# Side-chain replacements in a minibinder against a Paraburkholderia head-tail connector protein

The target is a Paraburkholderia head-tail connector protein, or possibly one domain of it: MAELVDARLVSGYLRIDAGAEDAVVRMLVDSAVQHATDYLNRRVFANETDLAAAVKSGTAGEHPMIVNAAIRAAILKLTAELFANRENSALGVVSEIPFSVRNLLRPHRITAGL

The starting binder had 65 residues: SPMKEEARKLIKELIELLRSGDYDEAAIESIFEKLYGLDLSQEEKDRILEEYIDELMEAFIKAAQ

Predicted starting complex, target first:
């Protein structure tokens, strides 16, 4: 299954040379993706092929979607904030999704069944 | 379309606000409320947002630093 956000793209936006902190960036991206998808309350797929496979296997859930610009921007913003604060575990940002991130995600959030 | 032009204007305004560094969350919230209140489908808003994604992401990252 393809990634929702390319770690090389993230490194480019953070202006980090490829290879320098690849493992840390990937960990932060994974955390940002998990927080964003938890807020959305739905499965998010990188492309139509992955979504179709999940539908056929019964793992897509009730409201699957394909990633879009708003969700990618939210994930990148979250990753950037986590990266800026990576040294001291000031993780309040991670436990509370920033206002700008919530506004990018909110139109795509499923609240039925909550 | 006039609604699409307004959406582009709002996204550009958001980018400039982030780049300025002189903003609060109320100003950002106001732009998002206007953007999502436009009479456009969410798919249309998302496609327009994609036109500006590189600039927007650069602005968000700079603002986070």
């Amino acid at each position: 299954m393809a990634e929702l956000v390319d770690a090389r793209l993230v490194s480019g936006y953070l202006r980090i040379d490829a290879g320098a902190e690849d493992a840390v960036v990937r960990m932060l991206v994974d955390s940002a993706v998990q927080h964003a998808t938890d807020y959305l309350n739905r499965r998010v797929f990188a492309n139509e092929t992955d979504l179709a496979a999940a539908v056929k296997s019964g793992t897509a859930g009730e409201h699957p979607m394909i990633v879009n610009a708003a969700i990618r921007a939210a994930i990148l913003k979250l990753t950037a904030e986590l990266f800026a604060n990576r040294e001291n575990s000031a993780l309040g940002v991670v436990s509370e999704i920033p206002f700008s991130v919530r506004n990018l995600l909110r139109p795509h959030r499923i609240t039925a069944g909550l | 379309s006039p609604m699409k032009e307004e959406a582009r204007k709002l996204i550009k305004e958001l980018i400039e606000l982030l780049r300025s560094g002189d903003y609060d969350e109320a100003a950002i919230e106001s732009i998002f409320e206007k953007l999502y209140g436009l009479d456009l489908s969410q798919e249309e808003k998302d496609r327009i947002l994609e036109e500006y994604i590189d600039e927007l992401m650069e602005a968000f990252i700079k603002a986070a630093q």

The mostly helical site included nonpolar target residues such as A69, A73, L76, F99 and L104, along with Y13 and the basic R72, K77 and R106. The binder faced it with helices 2 and 3. Below, residues belong to the binder unless marked as the target's. All structures and outcomes here were computed rather than measured.

## M57→V

M57, in helix 3, rested against target Y13, A73 and L76. Predicted binding deteriorated after its replacement with valine. The candidate could not be placed confidently, perhaps because the shorter, β-branched side chain gave less packing and helix support in this background.

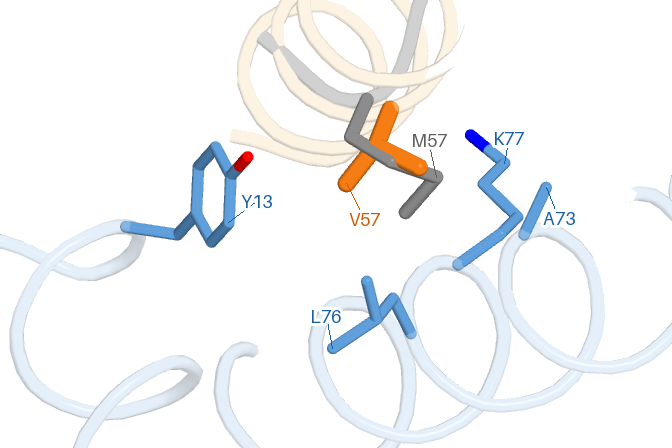
M57→V near target Y13, A73, L76 and K77, with the old side chain gray, the new one orange and target residues blue. These views use one predicted model apiece and draw its polar contacts as dashes; the text goes by what most predictions agree on, which may be fewer bonds.

## M57→V, A64→P and Q65→N

This candidate combined the same valine with two tail replacements. A64 had grazed target K77, A80, E81 and A84, while Q65 had no steady partner. Carrying all three, the binder was predicted to bind far better and became the reference, the design to beat.

V57 kept methionine's partners, and N65 met target F99 and made a backbone hydrogen bond with target S100. Since valine alone had hurt, the tail pair probably drove the gain, though their shares are unknown.

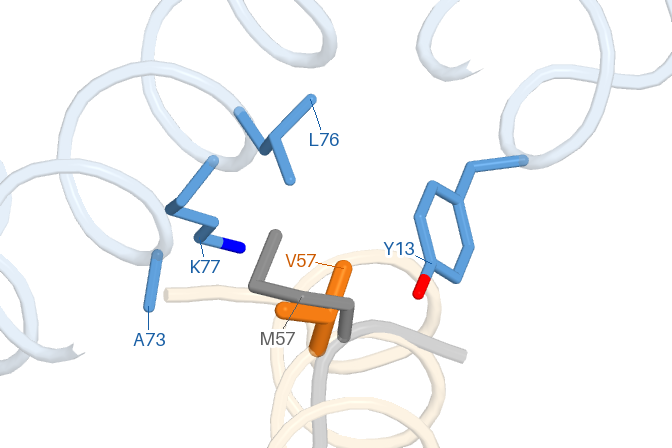
M57→V beside target Y13, A73, L76 and K77.

## N65→L

Leucine replaced the asparagine that touched target F99 and S100. Per the model, this probably boosted affinity, and it was kept. L65 held both partners and added a backbone-to-backbone hydrogen bond with target S100. A nonpolar side chain plausibly suited the neighboring aromatic ring better than an amide.

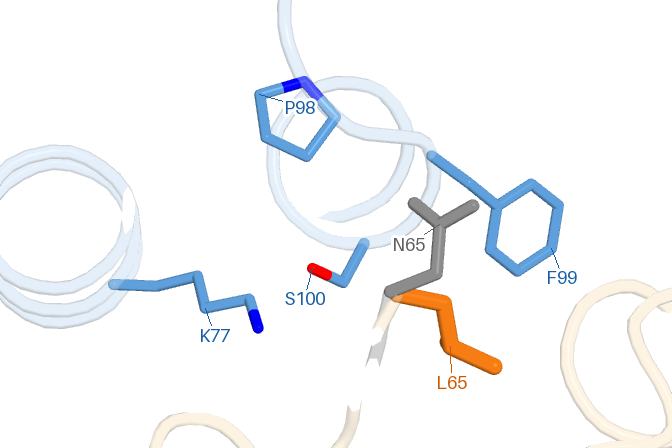
N65→L with target K77, P98, F99 and S100.

## E50→D

E50, in helix 3, lay against target A69 and formed a salt bridge with target R72. With aspartate, predicted affinity declined from the reference. D50 only brushed target A69 and lost the bridge, suggesting that the charge needed glutamate's extra reach.

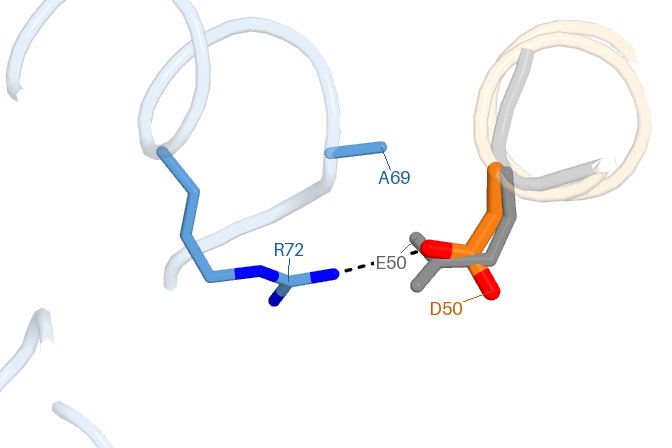
E50→D beside target A69 and R72.

## E29→Y, E50→R, F60→R and A63→G

E29 had contacted target F99 and R106, and E50 target A69 and R72. F60 lay against target S100 and L104, and both F60 and A63 made backbone hydrogen bonds to target K77. Together, the four replacements badly hurt predicted binding.

No reliable pose emerged. Removing two salt bridges and bringing two arginines to a basic surface could explain that, but no single cause was isolated.

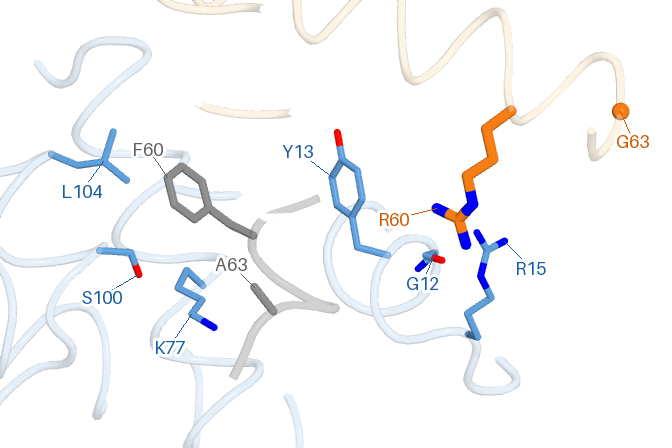
F60→R and A63→G laid onto the earlier design's pose, with target G12, Y13, R15, K77, S100 and L104.

## F32→M, D54→V and E58→A

F32 sat against target N103 and L104, D54 hydrogen-bonded to target Y13, and E58 touched that tyrosine while pairing with target R15. Modelled binding deteriorated sharply after these replacements, leaving the pose uncertain. Giving up aromatic packing and two polar links at once may have been too costly.

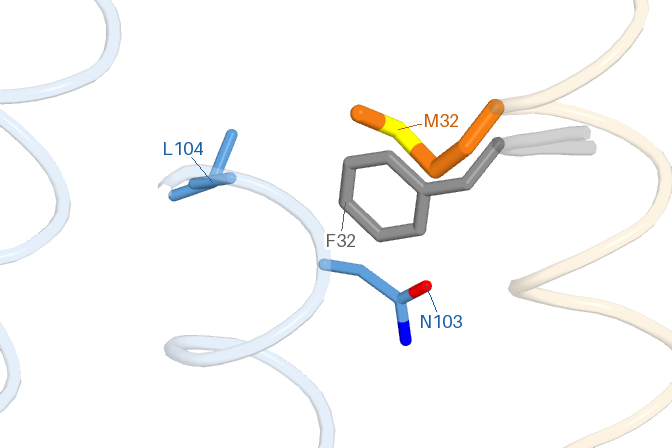
F32→M with target N103 and L104.

## E33→D

E33, in helix 2, only skimmed target R106. Carrying aspartate instead, the binder was expected to bind better and became the reference. D33 formed a salt bridge with target R106, while E29 lost its own. The shorter side chain may have positioned the charge more favorably.

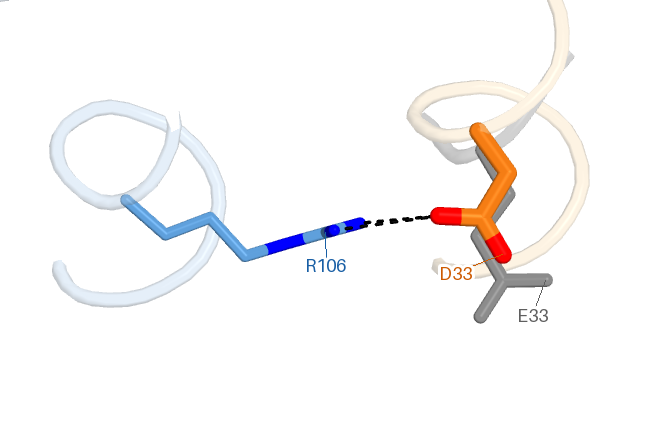
E33→D beside target R106.

## L65→R

L65 leaned on target F99 and made backbone hydrogen bonds to target K77 and S100. According to the model, arginine probably lowered affinity. R65 retained only the bond to target S100, consistent with packing against target F99 being useful here.

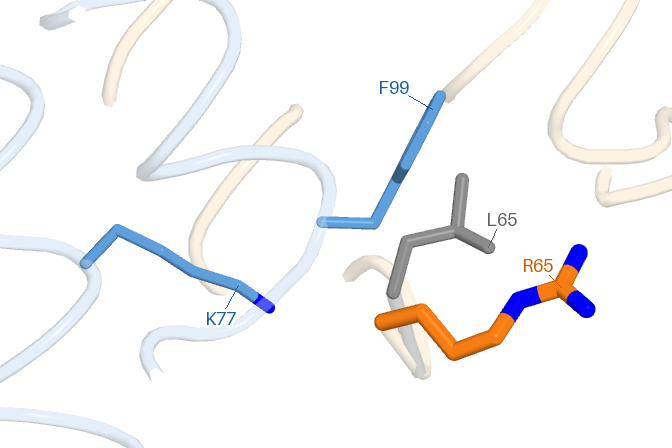
L65→R with target K77 and F99.

## Y23→F, I28→V, I53→F and F60→L

Y23 had no lasting contact, I28 touched target F99, I53 touched target A69, and F60 met target K77, S100 and L104. Computed affinity improved over the reference, and all four replacements were carried forward.

F53 spread across target A69, R72, A73 and L76, while L60 lay against target K77 and L104. V28 kept its partner, and F23 stayed unengaged. The ring at 53 plausibly covered surface left open by the target's small alanines, although its effect was not isolated.

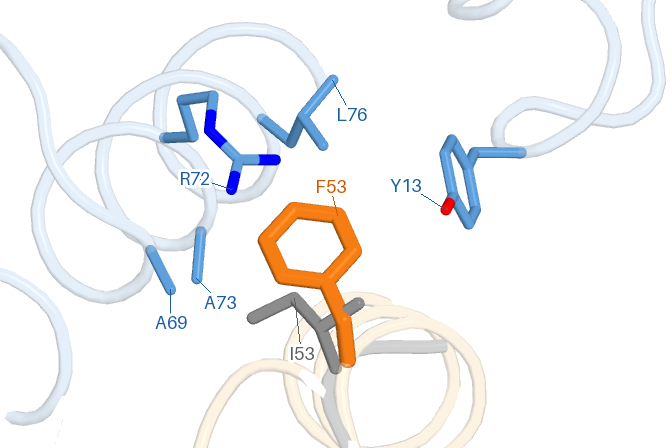
I53→F with target Y13, A69, R72, A73 and L76.

## Y36→W

Y36, in helix 2, hydrogen-bonded to the backbone of target N103 and rested on target R106 and P107. The change to tryptophan was about neutral for predicted binding and was not kept. W36 preserved the hydrogen bond and packed against target A70, L104 and P107, apparently an even trade.

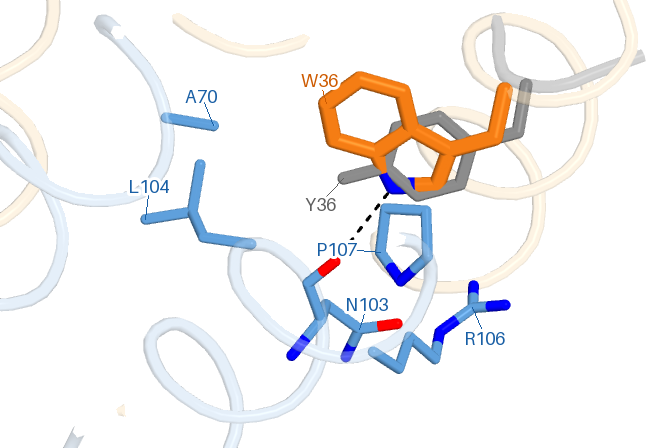
Y36→W with target A70, N103, L104, R106 and P107.

## L65→I

L65 still contacted target K77, F99 and S100. Predicted binding remained comparable with isoleucine, so leucine stayed. I65 packed against target F99 and made backbone hydrogen bonds with target F99 and S100, suggesting that either aliphatic shape would serve.

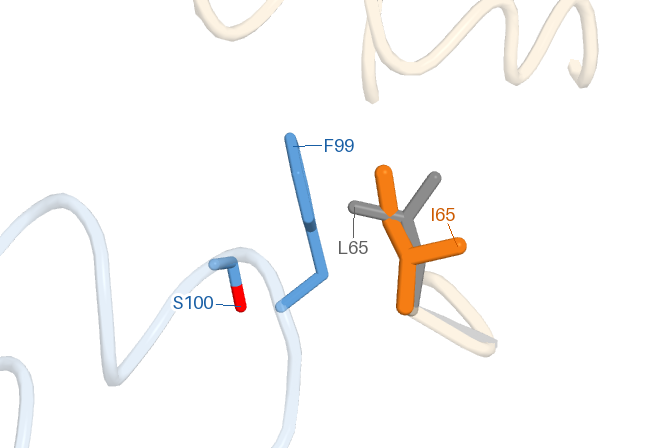
L65→I beside target F99 and S100.

## E29→I, F32→V, E50→P and D54→F

E29 had touched target F99, and F32 target N103 and L104. E50 and D54 made polar links to target R72 and Y13, respectively. Carrying these replacements, the binder was predicted to bind far worse, with no dependable pose. Proline may have disturbed helix 3, but the lost acids or the smaller residue at 32 could also be responsible.

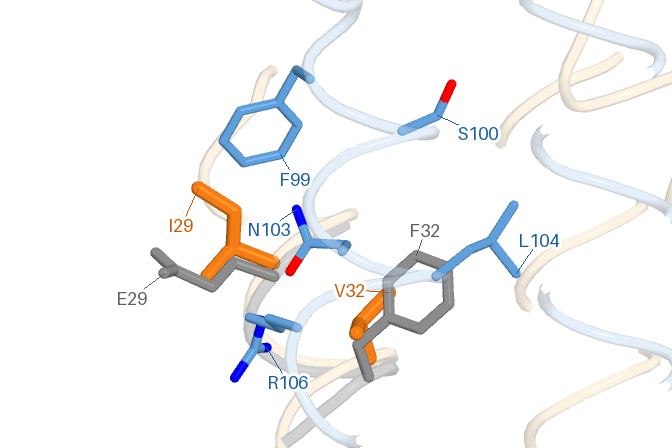
F32→V and E29→I laid onto the earlier design's pose, with target F99, S100, N103, L104 and R106.

## E50→R

This candidate reversed the charge of E50, the salt-bridge partner of target R72. Per the model, that probably lowered affinity greatly. The binder could no longer be placed with confidence, likely because attraction had become repulsion. Alongside the aspartate result, this pointed to a need for both negative charge and reach.

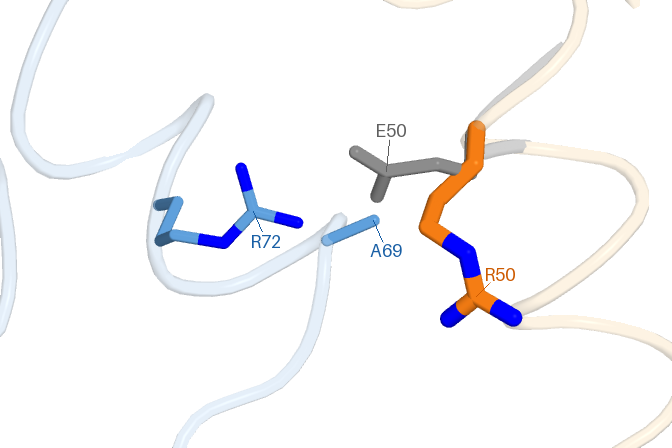
E50→R laid onto the earlier design's pose, with target A69 and R72.

## F53→Y, E58→A and A63→V

F53 covered target A69, R72, A73 and L76, E58 touched target Y13, and A63 made a backbone hydrogen bond to target K77. Expected affinity declined from the reference.

Y53 and V63 kept those partners, but A58 disengaged and L60 lost target L104. Reduced packing or a hydroxyl on a largely nonpolar patch might explain the decline.

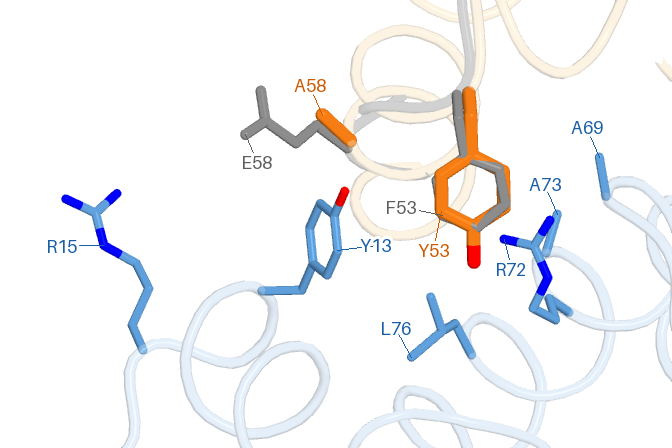
F53→Y and E58→A with target Y13, R15, A69, R72, A73 and L76.

## F32→Y

F32, in helix 2, lay against target N103 and L104. Adding a hydroxyl was roughly neutral for modelled binding, and the reference stood. Y32 kept both partners, so the ring was probably what mattered, though some contacts elsewhere lapsed.

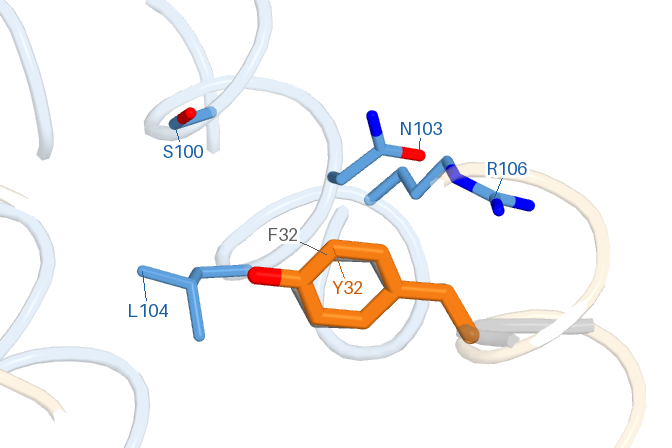
F32→Y with target S100, N103, L104 and R106.

## F53→I, D54→P and L60→F

F53 spanned target A69, R72, A73 and L76, D54 hydrogen-bonded to target Y13, and L60 met target K77 and L104. Predicted binding deteriorated severely after these replacements.

I53 reached only target A69, P54 merely grazed target Y13, and F60 packed against target S100 and L104. Isoleucine and phenylalanine had occupied these positions in earlier references, which makes the helical proline a suspect, but reduced coverage at 53 may also have contributed.

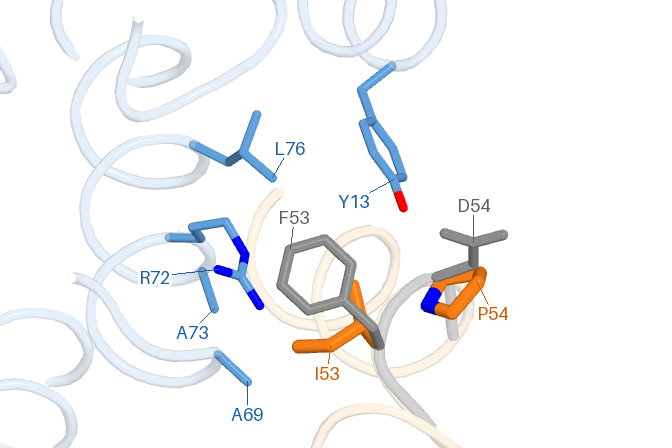
F53→I and D54→P with target Y13, A69, R72, A73 and L76.

## The final design and what this target wants

The best design overall was: SPMKEEARKLIKELIELLRSGDFDEAAVESIFDKLYGLDLSQEEKDRILEEYFDELVEALIKAPL

It carried Y23→F, I28→V, E33→D, I53→F, M57→V, F60→L, A64→P and Q65→L. It was predicted to bind far better than the start, with a confidently modelled interface.

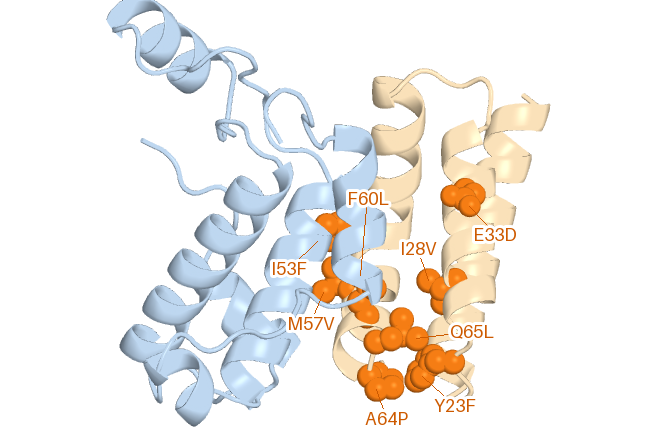
The final complex, with the target pale blue, the binder pale orange and side chains that differ from the start as orange spheres.

The predictions favored a nonpolar face on helix 3, with F53 and V57 over target A73 and L76, L60 against target L104, and I61 on target A80. On helix 2 they accepted phenylalanine or tyrosine at 32 and tyrosine or tryptophan at 36. At the tail they favored leucine or isoleucine at 65 against target F99, with backbone hydrogen bonding to target S100.

Around that core, they favored acids of matched length: glutamate at 50 for target R72 and aspartate at 33 for target R106. D54 and E58 contacted target Y13, though neither was tested alone.

The clearest things to avoid were shortening or reversing the charge of E50 and placing arginine at 65. Valine at 57 was disfavored without the tail replacements. Combined candidates also argued, less directly, against proline in helix 3 and against losing the ring at 32.